Scientist: The target is a (+)-neomenthol dehydrogenase-like protein from fabids.

Target sequence: MAKIGSSSEWVKFTSPTDESAAACIRANYYGAKGMCEALIPLLKLSDSPRIVNVSSSWGQLECLPNGWAKGVLSDVESLTEEKIDGVLSQFLEDFKESLLETKGWPNVLPGYKVSKVALNSYTRILSKKYPSFCINAVCPGYVKTDLNNHTGHLTVDEGAASVVRLALLPNGSPSGLFFRRSNVASF

Starting minibinder: MSREERLYTVTIFLFDPETGEVTPIDVRNITVREEIREAFEKNPGRHVALLFRRGSEIILINVSL

Folding the sequences together gives this model.
């Protein structure tokens, strides 16, 4: 899903400042969390409630160099929303103090990557909290960037198909998974 | 059952994570990518979610950035 809605929104979220990173985390993570909290009461009325969190392979734990944060977020049995908040707070503090590289945070698109790491982690918590829901995260495909050597471009239709496939999974399908397009991958 | 009864109804939600305000925008046609793009462009700093409903099916898709 490579199409960015506007150049000003993309520039705001990708600018190399702690303020732009905070804005990205608010929109991508706290926005998704807030919508889940607001709409789960409605979803409980469904015979087949589904949540699909559009995320990114850049939010996989293997893409997170910081060993402390990776350790916190990998411990799924102990993971809580408060622990995710703690990781995000530490990231923003380290960003503000120009310590991203020193502390092992992503150097390229740091706010975006960390926001998607948080969203992936939340998906795991949420699927455990609501075991009767089908709750998954998906990377719809690569955005064309210098990082992926311009090999990851997808049409909007191709990206949307991976999201729609998850949304339409049959009842009883696996939940709490991360997908890269149609394939299960590690968080 | 008519074809219209088999189609999803779609609501775009704009969520402000700073204030907690949720603003619904009803969308009649789920193939309208332009309305999703406009929601992102016109609402910087807000989260966009899609709610699909058909019969007893309720699907939330959280889409940001």
């Amino acid at each position: 899903m490579a199409k960015i809605g506007s150049s000003s929104e993309w520039v705001k979220f990708t600018s190399p400042t702690d303020e732009s990173a905070a804005a990205c985390i608010r929109a991508n993570y706290y926005g998704a969390k807030g919508m889940c909290e607001a709409l789960i009461p409605l979803l409980k009325l469904s015979d087949s409630p589904r949540i699909v969190n559009v995320s990114s392979s850049w939010g996989q734990l293997e893409c997170l160099p910081n060993g402390w944060a990776k350790g916190v977020l990998s411990d799924v049995e102990s993971l809580t929303e408060e622990k995710i908040d703690g990781v995000l707070s530490q990231f923003l503090e380290d960003f503000k103090e120009s310590l991203l590289e020193t502390k092992g945070w992503p150097n390229v698109l740091p706010g975006y990557k960390v926001s998607k790491v948080a969203l992936n982690s939340y998906t795991r918590i949420l699927s455990k909290k609501y075991p009767s829901f089908c709750i998954n995260a998906v990377c719809p495909g690569y955005v064309k960037t210098d990082l992926n050597n311009h090999t990851g471009h997808l049409t909007v239709d191709e990206g949307a198909a991976s999201v729609v496939r998850l949304a339409l999974l049959p009842n009883g399908s696996p939940s709490g998974l991360f997908f890269r397009r149609s394939n299960v991958a590690s968080f | 059952m008519s074809r219209e009864e088999r189609l999803y109804t779609v609501t775009i939600f704009l969520f402000d994570p700073e204030t907690g305000e949720v603003t619904p925008i009803d969308v009649r046609n789920i193939t309208v990518r332009e309305e999703i793009r406009e929601a992102f462009e016109k609402n910087p700093g807000r989260h966009v979610a899609l709610l699909f409903r058909r019969g007893s099916e309720i699907i939330l898709i959280n889409v940001s950035l």

All structures and binding effects here are predictions from modelled interfaces, not measurements.

What happens with the binder swaps Tyr8Asn and Leu65Lys?

Colleague: Predicted affinity falls, so the starting design remains the incumbent. Tyr8, in the binder's first strand, rests against target Leu168, and the terminal Leu65 against target Phe13. The variant cannot be placed reliably. Losing hydrophobic contact is a plausible cost, but either swap could be responsible.

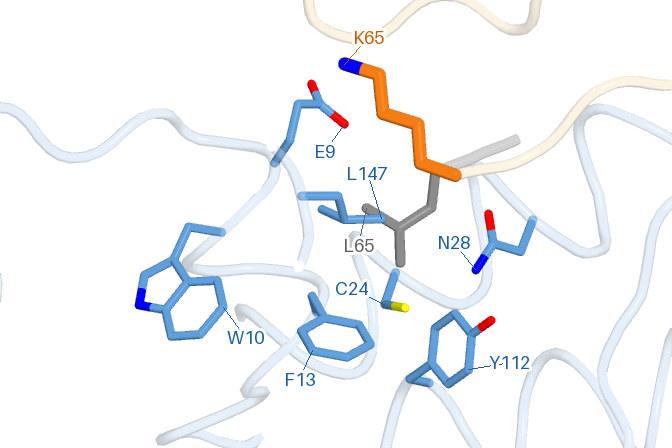
Leu65Lys near target Phe13, Asn28 and Tyr112, with the old side chain gray, the new one orange and target residues blue. The close-ups each come from a single predicted structure, whose polar contacts are dashed; a bond that most other predictions lack is treated as absent in the text.

Scientist: What about Glu57Thr with Asn62Arg, both in the fourth strand?

Colleague: Predicted affinity falls sharply, and no dependable pose emerges. Glu57 only grazes target Ser46. Asn62, however, fits against target Ala32, hydrogen-bonds to Asn53 and pairs its backbone with Val52 and Val54. A long, charged arginine might disrupt that strand pairing, though its effect isn't isolated.

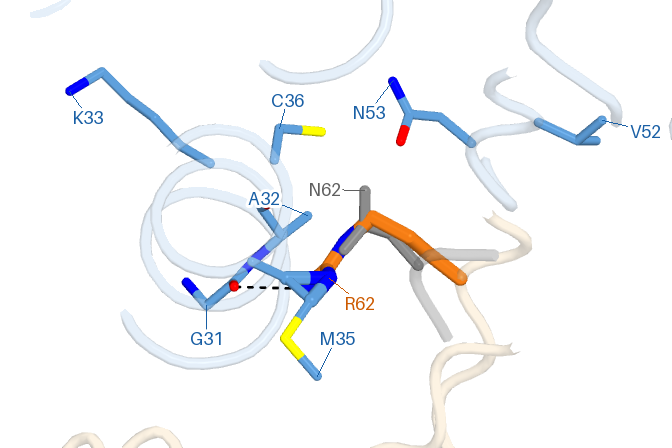
Asn62Arg among target Ala32, Val52 and Asn53.

Scientist: And Ile36Leu, in the binder's helix?

Colleague: Predicted affinity rises, making this variant the incumbent. Neither side chain holds a steady contact with the target in this comparison, so the contacts don't explain the gain. Leucine generally suits a helix better than beta-branched isoleucine, which may contribute.

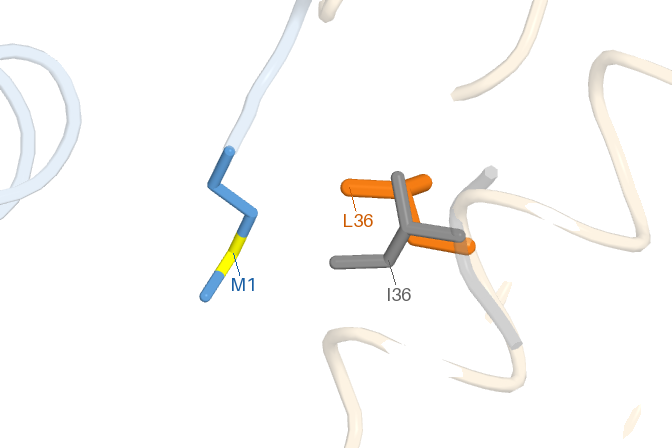
Ile36Leu shown with target Met1.

Scientist: On that background, how do Leu36Asp and Ser56Tyr fare?

Colleague: They bring a large fall in predicted affinity, and Leu36 stays. Ser56 sits in a loop against target Asp47, its backbone hydrogen-bonded to Ser46 and Asp47. The variant has no trustworthy pose, so explanations are tentative: tyrosine could crowd that turn, or aspartate could destabilize the helix.

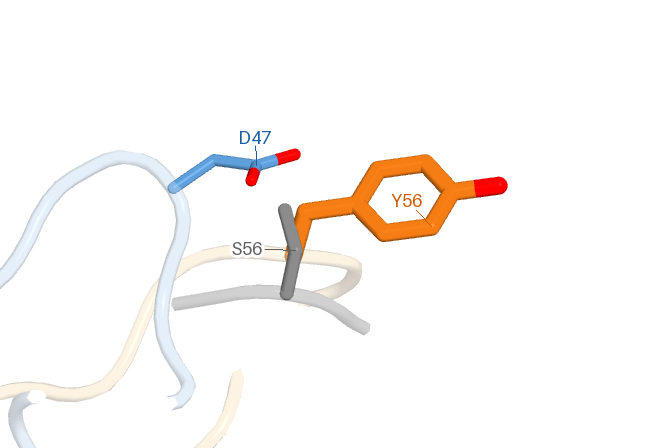
Ser56Tyr beside target Asp47.

Scientist: What does Tyr8Leu with Arg33Gln do?

Colleague: Predicted affinity falls. Leu8 doesn't maintain tyrosine's contact with target Leu168. In the helix, Arg33 forms a salt bridge with target Asp157, whereas neutral glutamine merely brushes Ala2 and Val156. Binder Pro17 also leaves target Tyr30. Lost packing and lost charge pairing could both matter, and neither swap is kept.

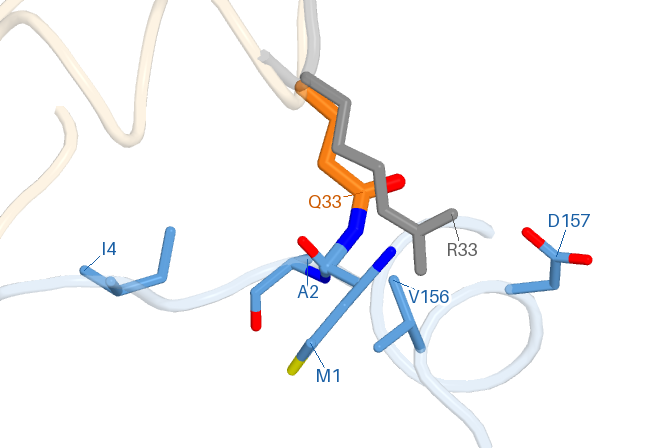
Arg33Gln near target Ala2, Val156 and Asp157.

Scientist: How about Phe15Tyr, in a loop, with Ile59Val, in the fourth strand?

Colleague: Predicted affinity falls steeply, so both are dropped. Tyr15 still lies against target Gly31, Gly34 and Met35, and Val59 still meets target Arg50 and Ala167. One swap adds a hydroxyl and the other shortens a side chain, but the unchanged partners leave the fall unexplained.

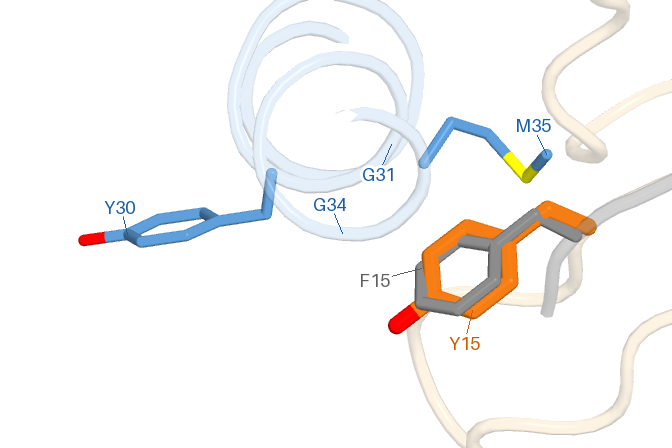
Phe15Tyr alongside target Gly31, Gly34 and Met35.

Scientist: And Phe15Arg with Leu65Gln?

Colleague: Predicted affinity rises substantially, and both join Leu36 in the incumbent. Arg15 only skims target Gly31 and Met35, where phenylalanine packed. Gln65 keeps a backbone hydrogen bond to target Tyr112, but gives up the one to Asn28 and leucine's packing against Glu9 and Phe13.

Elsewhere, binder Arg3, Glu4 and Arg33 gain contacts with target Leu168, Val164 and Ala161, respectively. Binder Pro17 leaves target Arg26 and Tyr30, and binder His47 loses its hydrogen bond to target Ala27. Perhaps the more polar residues let the binder settle toward the target helix carrying Val164, but neither swap can take the credit alone.

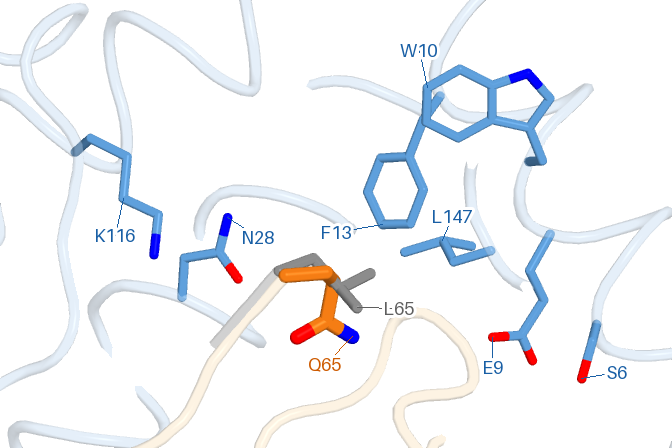
Leu65Gln near target Glu9, Phe13 and Asn28.

Scientist: What follows from Phe40Met, in the helix?

Colleague: Predicted affinity holds about level, so Phe40 stays. Its ring touches target Val54, Pro140, Val156, Gly159, Ala160 and Val163, and methionine retains all but the valines. Binder Leu36 trades target Val164 for Ala160, and binder Ile61 loses target Val52. Binder Glu41 gains a backbone hydrogen bond with target Asp146, although their negative charges come close. Gains and losses may offset each other.

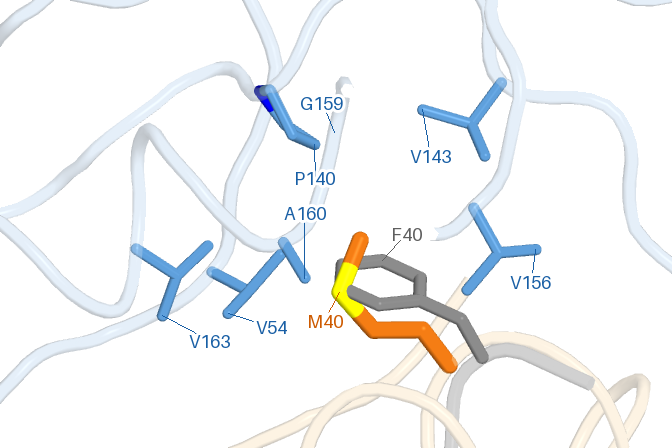
Phe40Met among target Val54, Pro140, Ala160 and Val163.

Scientist: Suppose the swaps are Asn43Trp and Ile58Asp?

Colleague: There is little change in predicted affinity, and the incumbent stands. Loop position 43 has no lasting target contact with either residue. In the fourth strand, Asp58 loses isoleucine's contact with target Leu42 but still meets Leu43 and keeps the backbone hydrogen bonds to Ser46 and Arg50. The backbone may matter more here than the side chain.

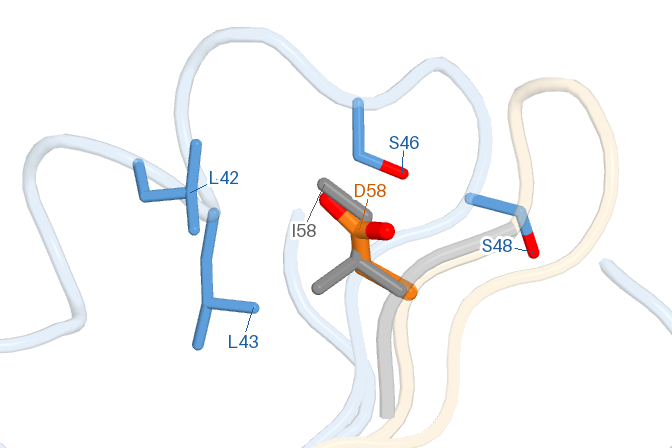
Ile58Asp beside target Leu42, Leu43 and Ser46.

Scientist: What about Leu36Ala alone?

Colleague: Predicted affinity barely moves. In the incumbent, Leu36 now lies against target Val163 and Val164, while alanine meets Ala160 instead. Binder Arg33 and Ile61 also lose contact with target Ala161 and Val52, respectively. Bulk seems dispensable at position 36, consistent with both alanine and leucine favoring helices. Leu36 is retained.

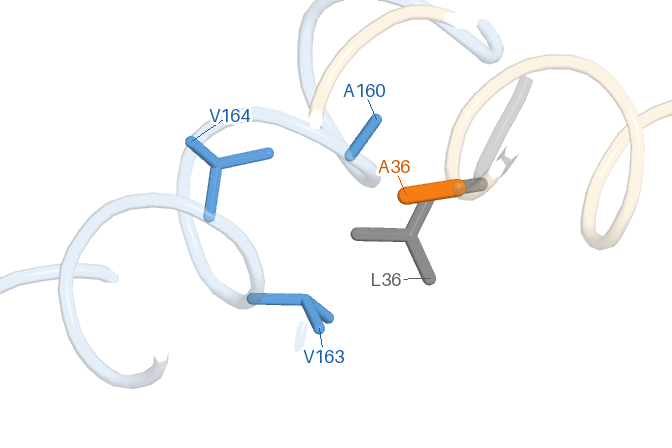
Leu36Ala with target Ala160, Val163 and Val164.

Scientist: How does Glu57Gln compare?

Colleague: It leaves predicted affinity about the same and isn't adopted. Glutamate's glancing contact with target Ser46 gives way to a hydrogen bond from glutamine to the target's Ser48 backbone. Meanwhile, binder His47 loses target Ala27, and binder Ile58 loses target Leu42. An added hydrogen bond need not give a net gain.

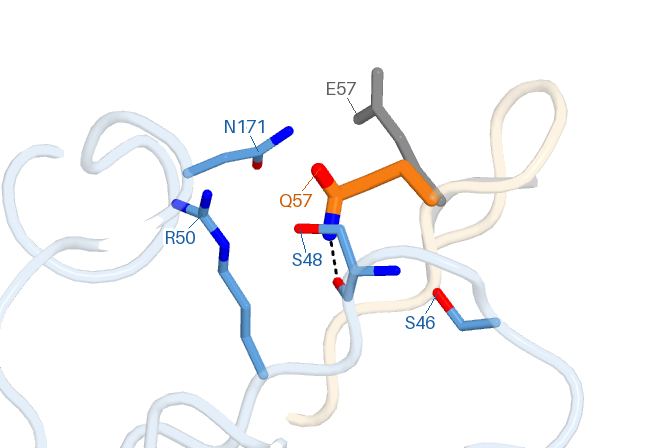
Glu57Gln near target Ser46, Ser48 and Arg50.

Scientist: And Tyr8Lys with Val32Leu, in the helix?

Colleague: Predicted affinity falls a long way, and both are discarded. Tyr8 contacts target Leu168 and Val32 contacts target Val164, but neither replacement finds a steady partner. Binder Arg3, Glu4 and Arg33 also lose packing against that target helix. Binder Arg15, Val22 and His47 instead gain contacts with target Gly34, Ala38 and Ala27. This looks like a partial reversal of the earlier shift, suggesting that the Val164 side of the site matters.

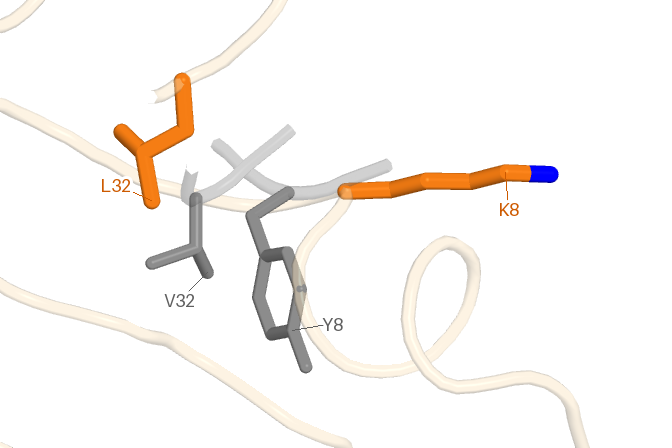
Val32Leu and Tyr8Lys, with the old binder overlaid on the new pose and no target residue near enough to draw.

Scientist: What comes of Pro44Gly with Ala49His?

Colleague: Predicted affinity is essentially unchanged, so neither carries forward. Loop residue Pro44 grazes target Glu9 and Leu147, and glycine grazes only the latter. In the third strand, His49 meets target Met35 as alanine does. Binder His47 loses target Gly31, Ala32 and Met35, possibly displaced by its larger neighbor.

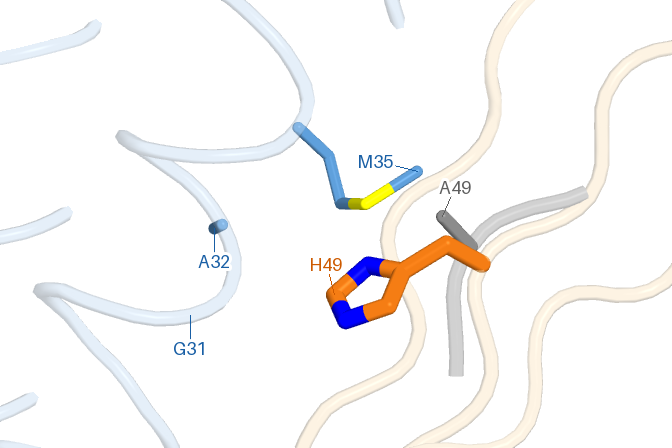
Ala49His near target Gly31, Ala32 and Met35.

Scientist: What about His47Phe together with Gln65Leu?

Colleague: Predicted affinity stays roughly where it is, and so does the incumbent. In its loop, Phe47 keeps target Ala27 but loses histidine's contacts with Gly31, Ala32 and Met35. Leu65 regains target Phe13 and adds backbone hydrogen bonds to Asn28 and Lys116 alongside the one to Tyr112. The swaps may compensate for each other, or both may matter little.

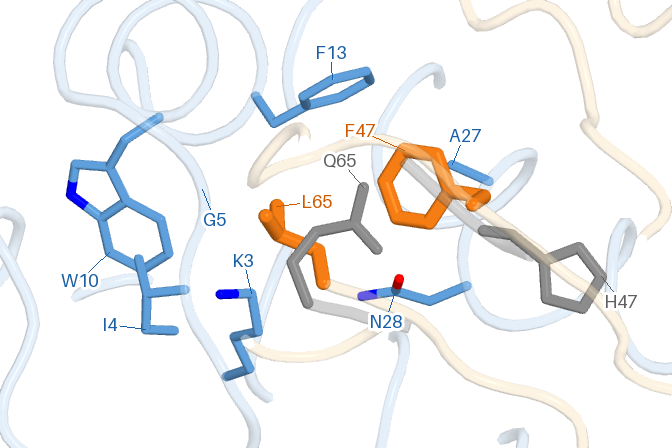
Gln65Leu and His47Phe with target Phe13, Ala27 and Asn28.

Scientist: And Arg3Glu, near the binder's amino terminus?

Colleague: No clear change in predicted affinity follows. Arg3 lies against target Leu168 and Pro170 and hydrogen-bonds to the Leu168 backbone, while glutamate hardly reaches Leu168. Tolerance of a charge reversal suggests that these contacts contribute little on their own. Arg3 stays.

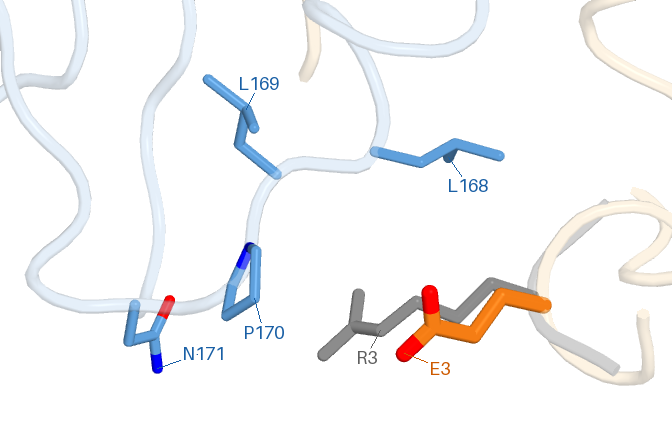
Arg3Glu beside target Leu168 and Pro170.

Scientist: How do Gly45Asn and Ile61Leu fare?

Colleague: Predicted affinity is about even, and the incumbent holds. Either residue at loop position 45 just brushes target Glu9 and Leu147. In the fourth strand, Leu61 keeps isoleucine's contact with target Val52 but loses Val163, and binder Ser64 loses a hydrogen bond to target Lys116. A similar hydrophobic side chain appears acceptable at position 61.

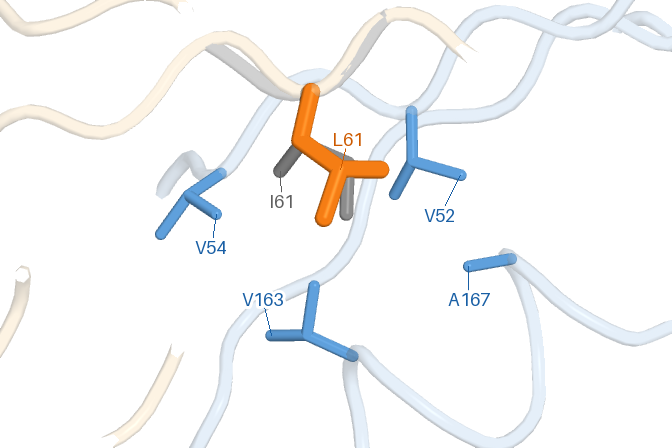
Ile61Leu among target Val52, Val54 and Val163.

Scientist: Which design comes out best overall?

Colleague: The one carrying Phe15Arg, Ile36Leu and Leu65Gln. Its predicted affinity is far above the starting design's, and its interface is modelled with confidence.

Final sequence: MSREERLYTVTIFLRDPETGEVTPIDVRNITVREELREAFEKNPGRHVALLFRRGSEIILINVSQ

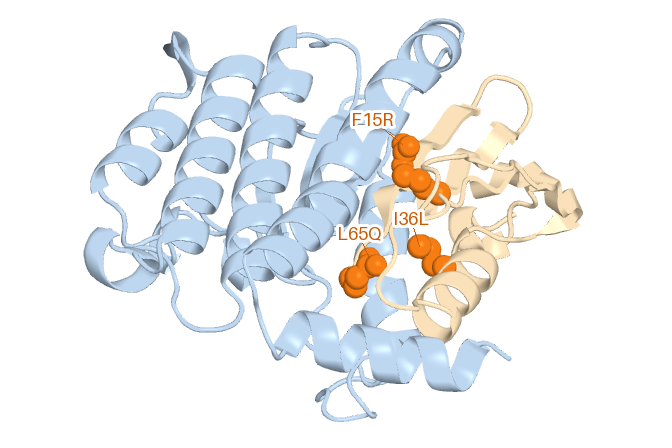
The final complex, with the target pale blue, the binder pale orange and side chains that differ from the start as orange spheres.

Scientist: So what does this target want from a binder?

Colleague: The predictions favor a binder strand whose backbone, at positions 58, 60 and 62, pairs with target Arg50, Val52 and Val54, with compact polar residues at Ser56 and Asn62. Hydrophobic binder Phe13, Leu51 and Leu60 cover the target helix around Leu39, though none is varied. Binder Ile59 and Ile61 add nonpolar contact with target Ala167 and Val163.

They also favor engaging the target helix from Val156 to Leu168. On the binder, that means aromatic Tyr8, compact Val32, a helix-friendly leucine or alanine at 36, and phenylalanine or methionine at 40, with positive Arg33 and Arg37 near target Asp157. Polar Arg15 and Gln65 are favored as a pair, while binder positions 3 and 58 appear tolerant even of negative charge.

The predictions argue against replacing Tyr8, putting bulk at 56 or 62, enlarging Val32, neutralizing Arg33, placing aspartate at 36, or combining Tyr15 with Val59. All of those warnings come from paired swaps, so the blame on any one residue remains an inference.